Biochemist: The target is a bacterial muconolactone isomerase domain-containing protein.

Target sequence: MNPFMVVCTFKPGTDMAQVGAVVADEQAKAKELQDAGRLTGIHLAIPRGTVFLQVAASDEAAAQATVMELPMSQFWDVDIFPLVLPAH

Starting minibinder sequence: SPRNQAIRWIRELAEADSEMADDLYELVDQLEGAADNDSPATRAVFRRVAEGLYRLAARHNSIGLMALYLQVMDYLNQ

The predicted pose of the binder on its target:
Amino acid sequence: MNPFMVVCTFKPGTDMAQVGAVVADEQAKAKELQDAGRLTGIHLAIPRGTVFLQVAASDEAAAQATVMELPMSQFWDVDIFPLVLPAH
Amino acid sequence: SPRNQAIRWIRELAEADSEMADDLYELVDQLEGAADNDSPATRAVFRRVAEGLYRLAARHNSIGLMALYLQVMDYLNQ
């Protein structure tokens, strides 16, 4: 498993009413992914509405697929950064 | 309406997440005590609710609470 940082920003013009409708499902899925060790960090720039996700995945495509499991990902522009961390 | 919409979504999250439920129901109570109109008094309640949502989102690292905070702020910024 490799570490990724994923930067999620709401698309311009997003209808926040539609976002509100998936909040409970988002919370549940995020917990599921955290419990599975696939989502290893959540950092929020709350005034900006930016979400920084640390993801453990086999490759970048798998990291993107993990983020796409979050219901709110339908409203996000996603940018994925493979991290270079010390390995054992 | 903005007030009723916020009540609905905060309540739905409170019902789905027992850890945060008590704090979220307190925010719902504040909104339910506000008139369903676009008045300075109702906006003051929304501002207090936004502050509560911010704190809870930060405390719990909750994407969902951040989204609810942003929704309330969208209303306040109109």

Structural biologist: Every structure here is predicted, and every outcome is inferred from those structures rather than measured.

Biochemist: The first candidate edits the binder with p.Ala16Val and p.Asn61His. How does it fare?

Structural biologist: It ranks higher than the start and becomes the incumbent. In binder helix 1, Ala16 only grazes the target's Ala24, whereas valine packs against it, plausibly filling a small gap. Loop residue 61 stays at the fringe of the target's Ile42 and Leu44. Neither edit is tested alone, so neither can take the credit.

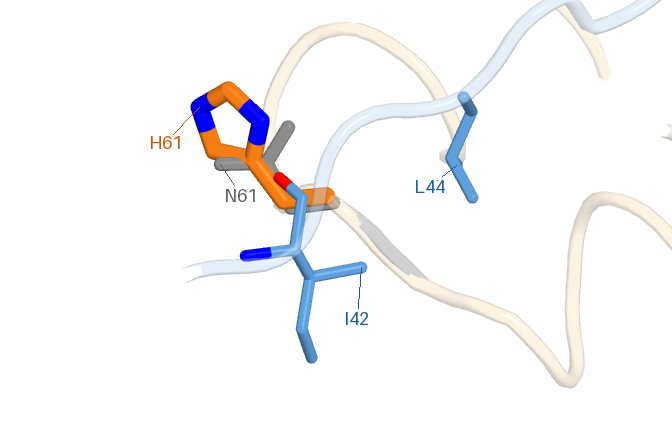
The p.Asn61His edit, with the old side chain in gray, the new one in orange, and target Ile42 and Leu44 in blue. The close-ups each come from a single predicted structure, whose polar contacts are dashed; only those that persist from model to model count as bonds in the text.

Biochemist: What about p.Ala58Ile with p.Leu70Met?

Structural biologist: The calculation disfavors it. In binder helix 4, Met70 keeps leucine's contacts with target Phe10 and Gly49 and adds Met16, while position 58 in helix 3 still only brushes target Ile46. The binder's Tyr54, however, loses target Pro47. Methionine's flexibility may also offset its extra reach.

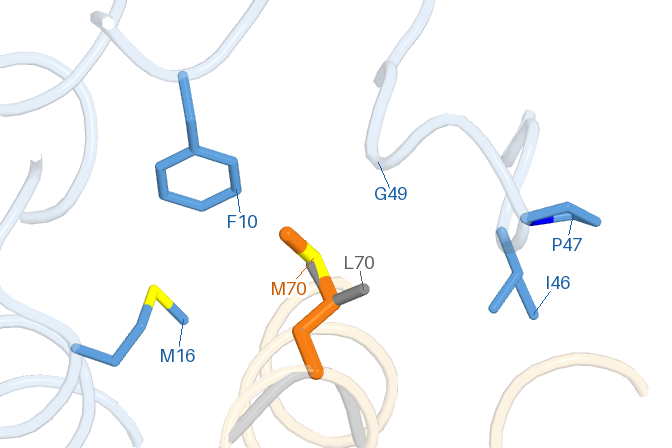
The p.Leu70Met edit beside target Phe10, Met16 and Gly49.

Biochemist: And p.Val16Phe with p.Gln71His?

Structural biologist: It ranks lower than the incumbent. Binder Phe16 leaves the target's Ala24 for Gln27 and Ala28, and His71 in helix 4 adds target Ala17 to its Met16 contact. Despite gains nearby, binder Leu13 loses target Val23, and binder Asp17 loses its hydrogen bond to target Gln27. The bulky phenyl ring may be unsettling its neighbors.

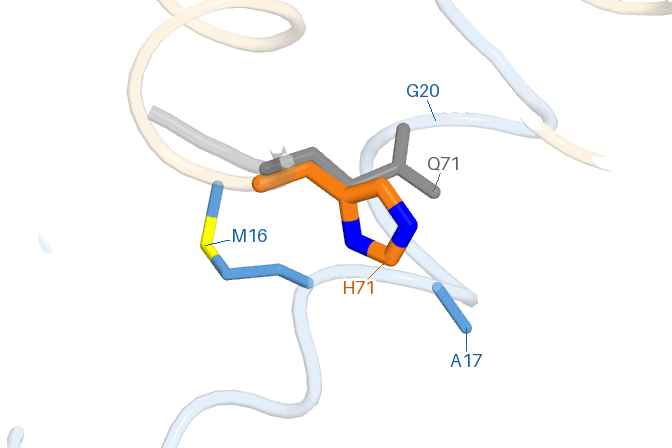
The p.Gln71His edit with target Met16, Ala17 and Gly20.

Biochemist: How do p.Trp9Thr and p.Ala57Arg compare?

Structural biologist: They are predicted to be strongly deleterious. Trp9, in binder helix 1, lies across the target's Ala17, Gly20 and Ala21, whose small size leaves room for a flat ring. Threonine contacts target Gly20 and Val23 and hydrogen-bonds to the Gly20 backbone, but gives up both alanines. Binder Arg57 gains packing on target Ile46, while binder Leu68 loses target Val23.

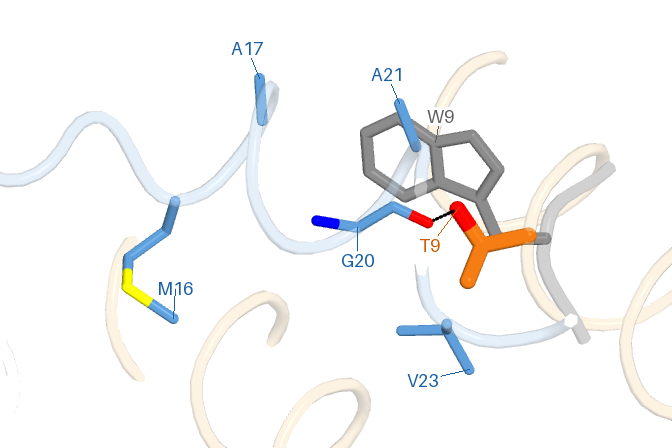
The p.Trp9Thr edit against target Ala17, Gly20, Ala21 and Val23.

Biochemist: What happens with p.Trp9Leu and p.Ala58Leu?

Structural biologist: That pair is predicted to be neutral, so the incumbent stays. Binder Leu9 retains only target Gly20, while Leu58 now sits against target Ile46. A gain may be balancing a loss, but in this combination tryptophan is evidently replaceable.

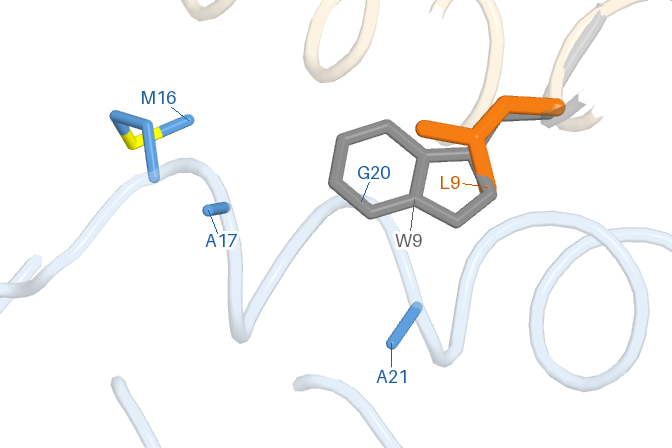
The p.Trp9Leu edit near target Ala17, Gly20 and Ala21.

Biochemist: And p.His61Asn together with p.Met66Val?

Structural biologist: They are expected to reduce affinity sharply. Met66, in binder helix 4, reaches the target's Leu44, Ile46, Gly49 and Val51, whereas the shorter, branched valine reaches only Leu44. Restoring asparagine at binder position 61 leaves its marginal contacts as they are. Lost methionine packing is the likelier cause, although the reversion may contribute.

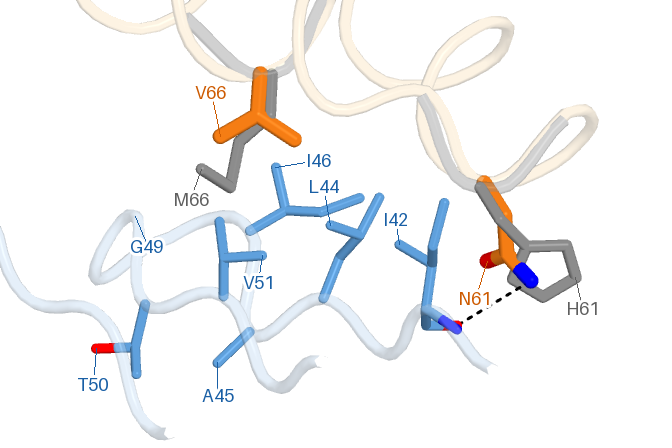
The p.Met66Val and p.His61Asn edits with target Ile42, Leu44, Ile46, Gly49 and Val51.

Biochemist: Where does a candidate with p.Leu68Gln and p.Leu70Ile rank?

Structural biologist: Far lower than the incumbent. Binder Gln68 still meets target Val23, but brings a polar amide to a nonpolar contact, which probably costs desolvation. Binder Ile70 trades the target's Phe10 and Gly49 for Met16. Isoleucine matches leucine in size, but branches closer to the backbone and so fills space differently.

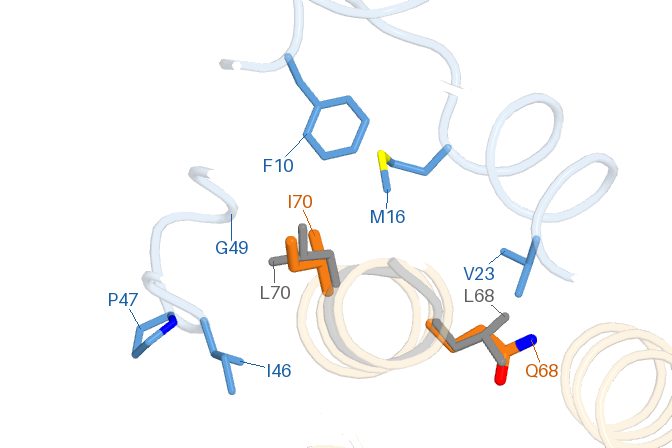
The p.Leu70Ile and p.Leu68Gln edits among target Phe10, Met16, Val23 and Gly49.

Biochemist: What if p.Leu70Ile comes with p.Leu13Tyr?

Structural biologist: That candidate is less likely to bind, by the model. Binder residue 13 moves from target Val23 and Gln27 to Gly20, and Ile70 keeps only target Gly49. The whole binder shifts, with its Val16 taking over the patch that Trp9 covers in the incumbent. Tyrosine may be too large for the original arrangement.

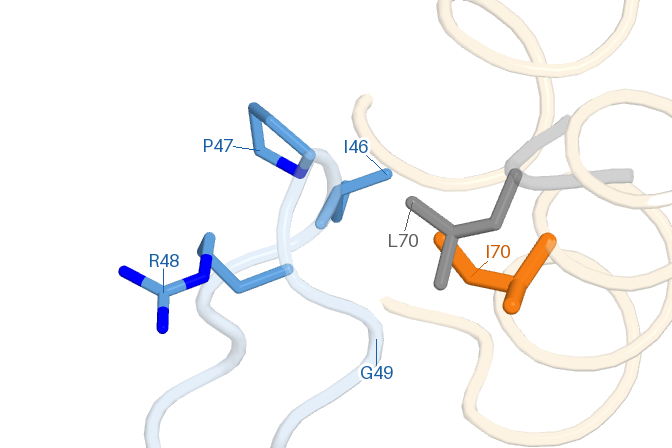
The p.Leu70Ile edit near target Ile46, Pro47, Arg48 and Gly49, with the old binder laid onto the new pose.

Biochemist: How about p.Ala58Leu with p.Ile63Phe?

Structural biologist: It is heavily disfavored by the calculation. Ile63, in binder helix 4, nestles among the target's Glu26, Ile42, Val51 and Trp76. Phenylalanine keeps these and reaches further, including to target Ala30, Leu53 and Met72, but the binder's Leu70 loses target Phe10 and Gly49. Binder Leu58 rests on target Ile46, as it does in the neutral candidate, so I suspect the ring overfills its pocket. More contact need not mean a better fit.

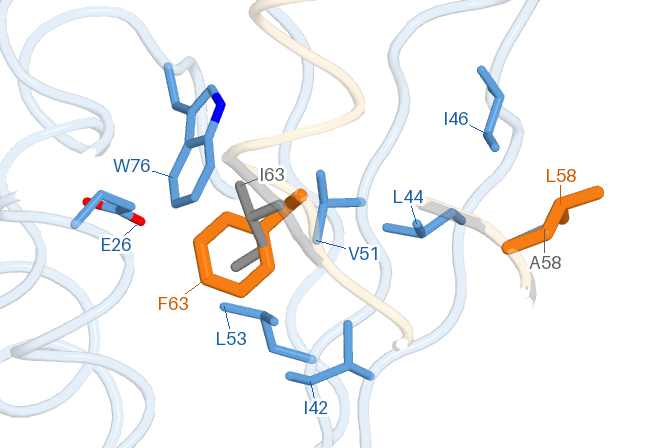
The p.Ile63Phe and p.Ala58Leu edits with target Glu26, Ile42, Ile46, Val51, Leu53 and Trp76.

Biochemist: What do p.Leu13Phe and p.Val16Glu do?

Structural biologist: Together they are predicted to be very deleterious. Binder residue 13 still meets target Val23 and Gln27, and residue 16 still meets target Ala24, so the contacts don't explain it. Placing a charged carboxylate against alanine is one possible cost.

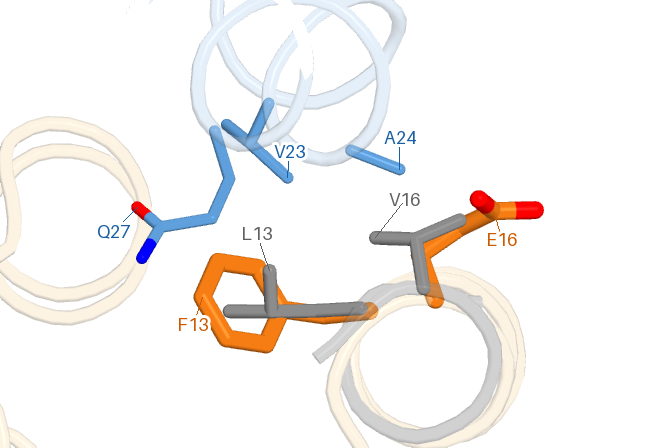
The p.Leu13Phe and p.Val16Glu edits facing target Val23, Ala24 and Gln27.

Biochemist: And p.Asp17Leu with p.Gln71Ala?

Structural biologist: By the model, it is much less likely to bind. In the incumbent, loop residue Asp17 hydrogen-bonds to target Gln27, and binder Gln71 leans on target Met16. Leucine's side chain cannot make that bond, and alanine has little reach. The candidate cannot be placed reliably on the target, so its new contacts are unknown.

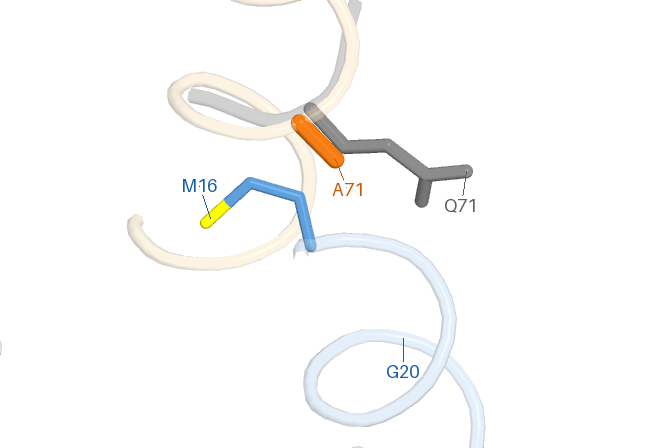
The p.Gln71Ala edit with target Met16 and Gly20.

Biochemist: What about p.Glu12Ala with p.Leu65Ala?

Structural biologist: The calculation favors it, and it becomes the incumbent. Binder residue 12 only skims target Ala24 before and after, and residue 65 has no lasting target contact, so the effect looks indirect. Binder Gly64 gains a backbone hydrogen bond to target Gln27, and binder Ile63 exchanges target Trp76 for Met72. The binder's Tyr69 replaces Tyr54 on target Pro47, and its Met66 loses target Val51. Small, helix-friendly alanines may let the helices settle differently.

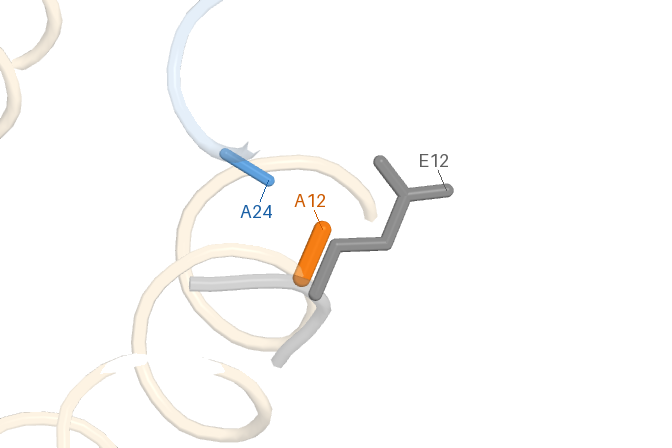
The p.Glu12Ala edit next to target Ala24.

Biochemist: On that background, how do p.Gln71Phe and p.Met73Arg fare?

Structural biologist: They are expected to enhance affinity, and both carry forward. Binder Phe71 covers target Ala17 as well as Met16, a nonpolar patch that should suit an aromatic ring. Binder Met73 has no stable target partner, whereas arginine donates a hydrogen bond to the backbone of target Pro47. Either helix 4 edit, or both, could be responsible.

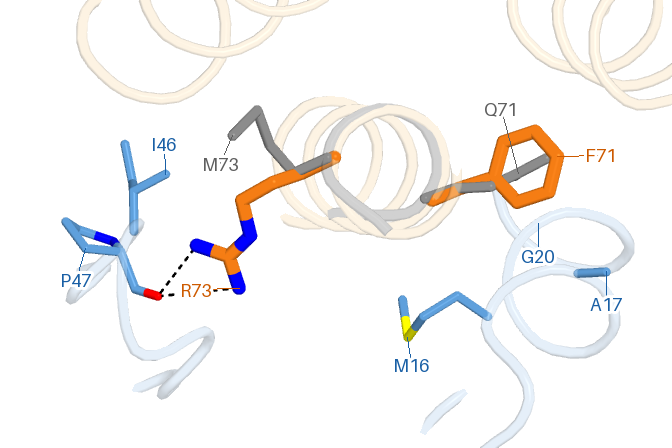
The p.Gln71Phe and p.Met73Arg edits with target Met16, Ala17 and Pro47.

Biochemist: And p.Ile63Val with p.Leu70Val?

Structural biologist: That ranks lower than the new incumbent. Binder Val63 keeps target Val51 and Met72 but loses Glu26 and Ile42, while binder Val70 keeps target Met16 but loses Phe10. The bond from binder Gly64 to target Gln27 also disappears. Valine seems too short to fill these sites.

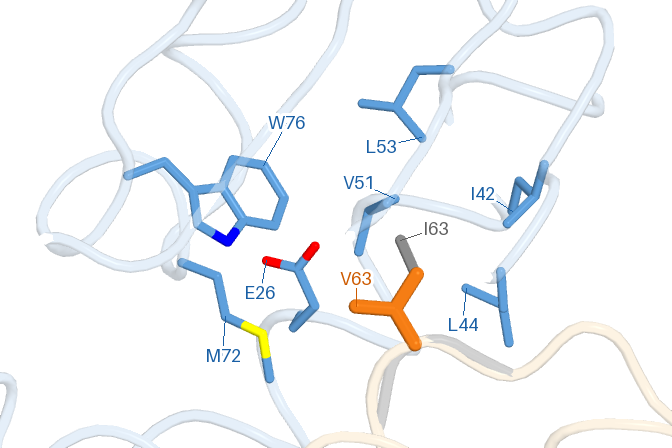
The p.Ile63Val edit among target Glu26, Ile42, Val51 and Met72.

Biochemist: What comes of p.Ala58Thr and p.Ser62Ala?

Structural biologist: The candidate ranks about level, and the incumbent is retained. Binder Thr58, like alanine, hardly reaches target Ile46. In the binder's loop, Ala62 gives up serine's hydrogen bond to target Gln27, while binder Asp17 gains packing on that same glutamine. The serine bond appears dispensable here, perhaps because Gln27 has other partners.

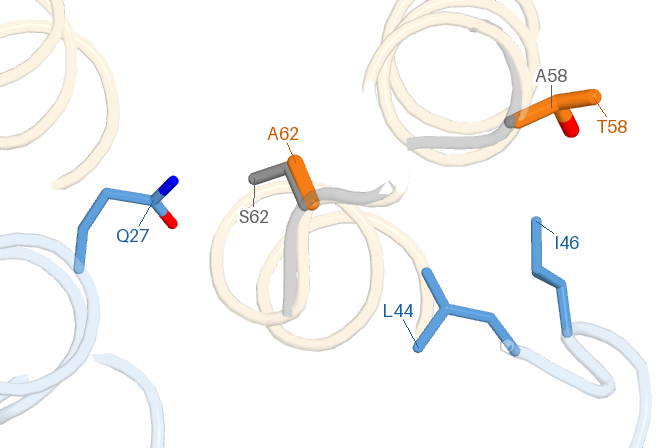
The p.Ser62Ala and p.Ala58Thr edits beside target Gln27, Leu44 and Ile46.

Biochemist: How about p.Tyr54Phe with p.Ile63Arg?

Structural biologist: A large reduction in affinity is expected. Binder Phe54 preserves tyrosine's packing on target Ile46 and Pro47. Binder Arg63 forms a salt bridge with target Glu26 but loses Met72, as does binder Ala67, and the binder's Ser62 and Gly64 both lose their hydrogen bonds to target Gln27. The salt bridge probably cannot repay putting a charge in a largely hydrophobic pocket.

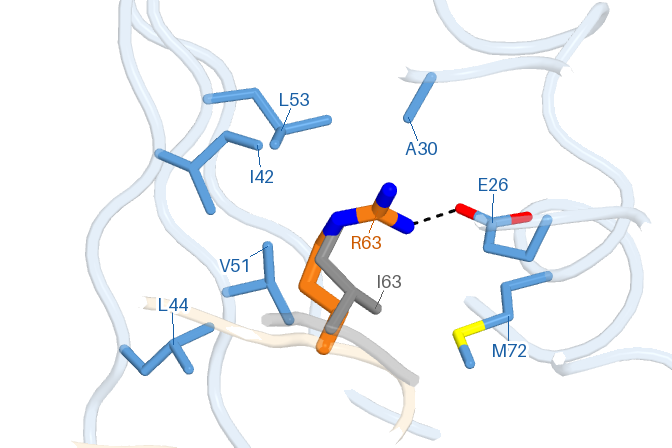
The p.Ile63Arg edit with target Glu26, Ile42, Val51 and Met72.

Biochemist: And p.Gly64His with p.Leu70Lys?

Structural biologist: The calculation strongly disfavors it. Binder His64 loses glycine's bond to target Gln27, instead bonding to the target's Met16 backbone and touching Val19 and Val23. Binder Lys70 leaves target Phe10 and Met16 for Gly49. The binder changes position, its Trp9 sliding toward target Asp15 and Met16. Added bulk at 64 or charge at 70 could each drive that move.

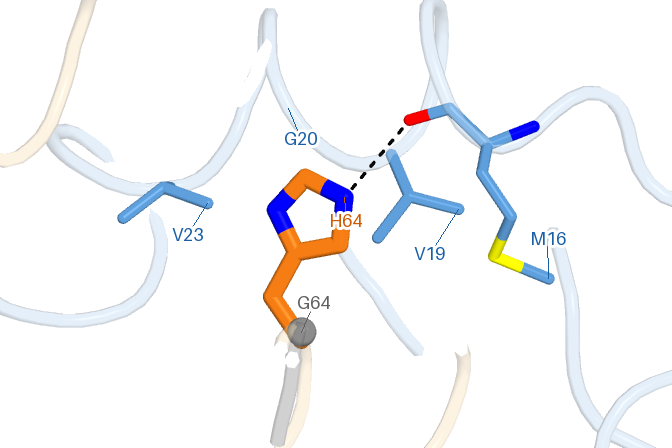
The p.Gly64His edit near target Met16, Val19, Gly20 and Val23, with the old binder laid onto the new pose.

Biochemist: Which design is best overall?

Structural biologist: The one carrying p.Glu12Ala, p.Ala16Val, p.Asn61His, p.Leu65Ala, p.Gln71Phe and p.Met73Arg. It ranks far higher than the start, and its interface is predicted with confidence.

Final sequence: SPRNQAIRWIRALAEVDSEMADDLYELVDQLEGAADNDSPATRAVFRRVAEGLYRLAARHHSIGAMALYLFVRDYLNQ

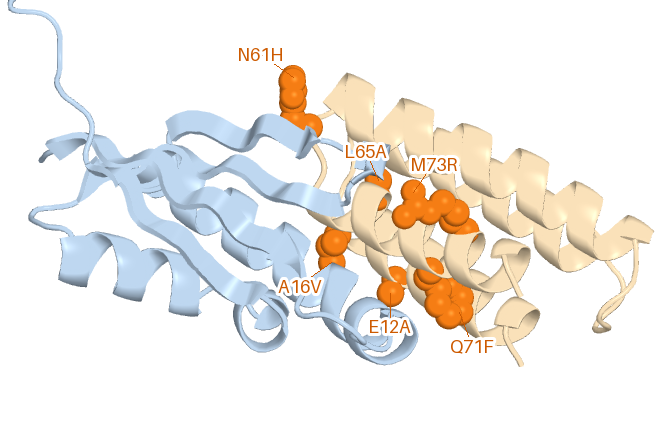
The final complex, with the target in pale blue, the binder in pale orange, and side chains that differ from the start as orange spheres.

Biochemist: So what does this target want from a binder?

Structural biologist: The predictions favor a closely fitted hydrophobic face on binder helix 4. Ile63 occupies the pocket by target Ile42, Val51 and Met72, the long Met66 spans target Leu44, Ile46 and Gly49, Leu68 meets target Val23, and Leu70 reaches target Phe10 and Met16. Further along, an aromatic ring at 71 and an arginine at 73, bonding to the target's Pro47 backbone, are favored together.

On binder helix 1, they favor nonpolar cover for the target's helix, with tryptophan or possibly leucine at 9, leucine at 13 and valine at 16. The target's Gln27 is the polar anchor, engaged by binder Asp17 and the Gly64 backbone. Binder positions 58 and 62 appear more tolerant, and alanines suit 12 and 65 as a pair.

The disfavored candidates warn against charge at binder positions 16, 63 or 70, a polar residue at 68, large rings at 13, 16, 63 or 64, and shortening 63, 66 or 70. Because the edits come in pairs, each single-position preference remains an inference.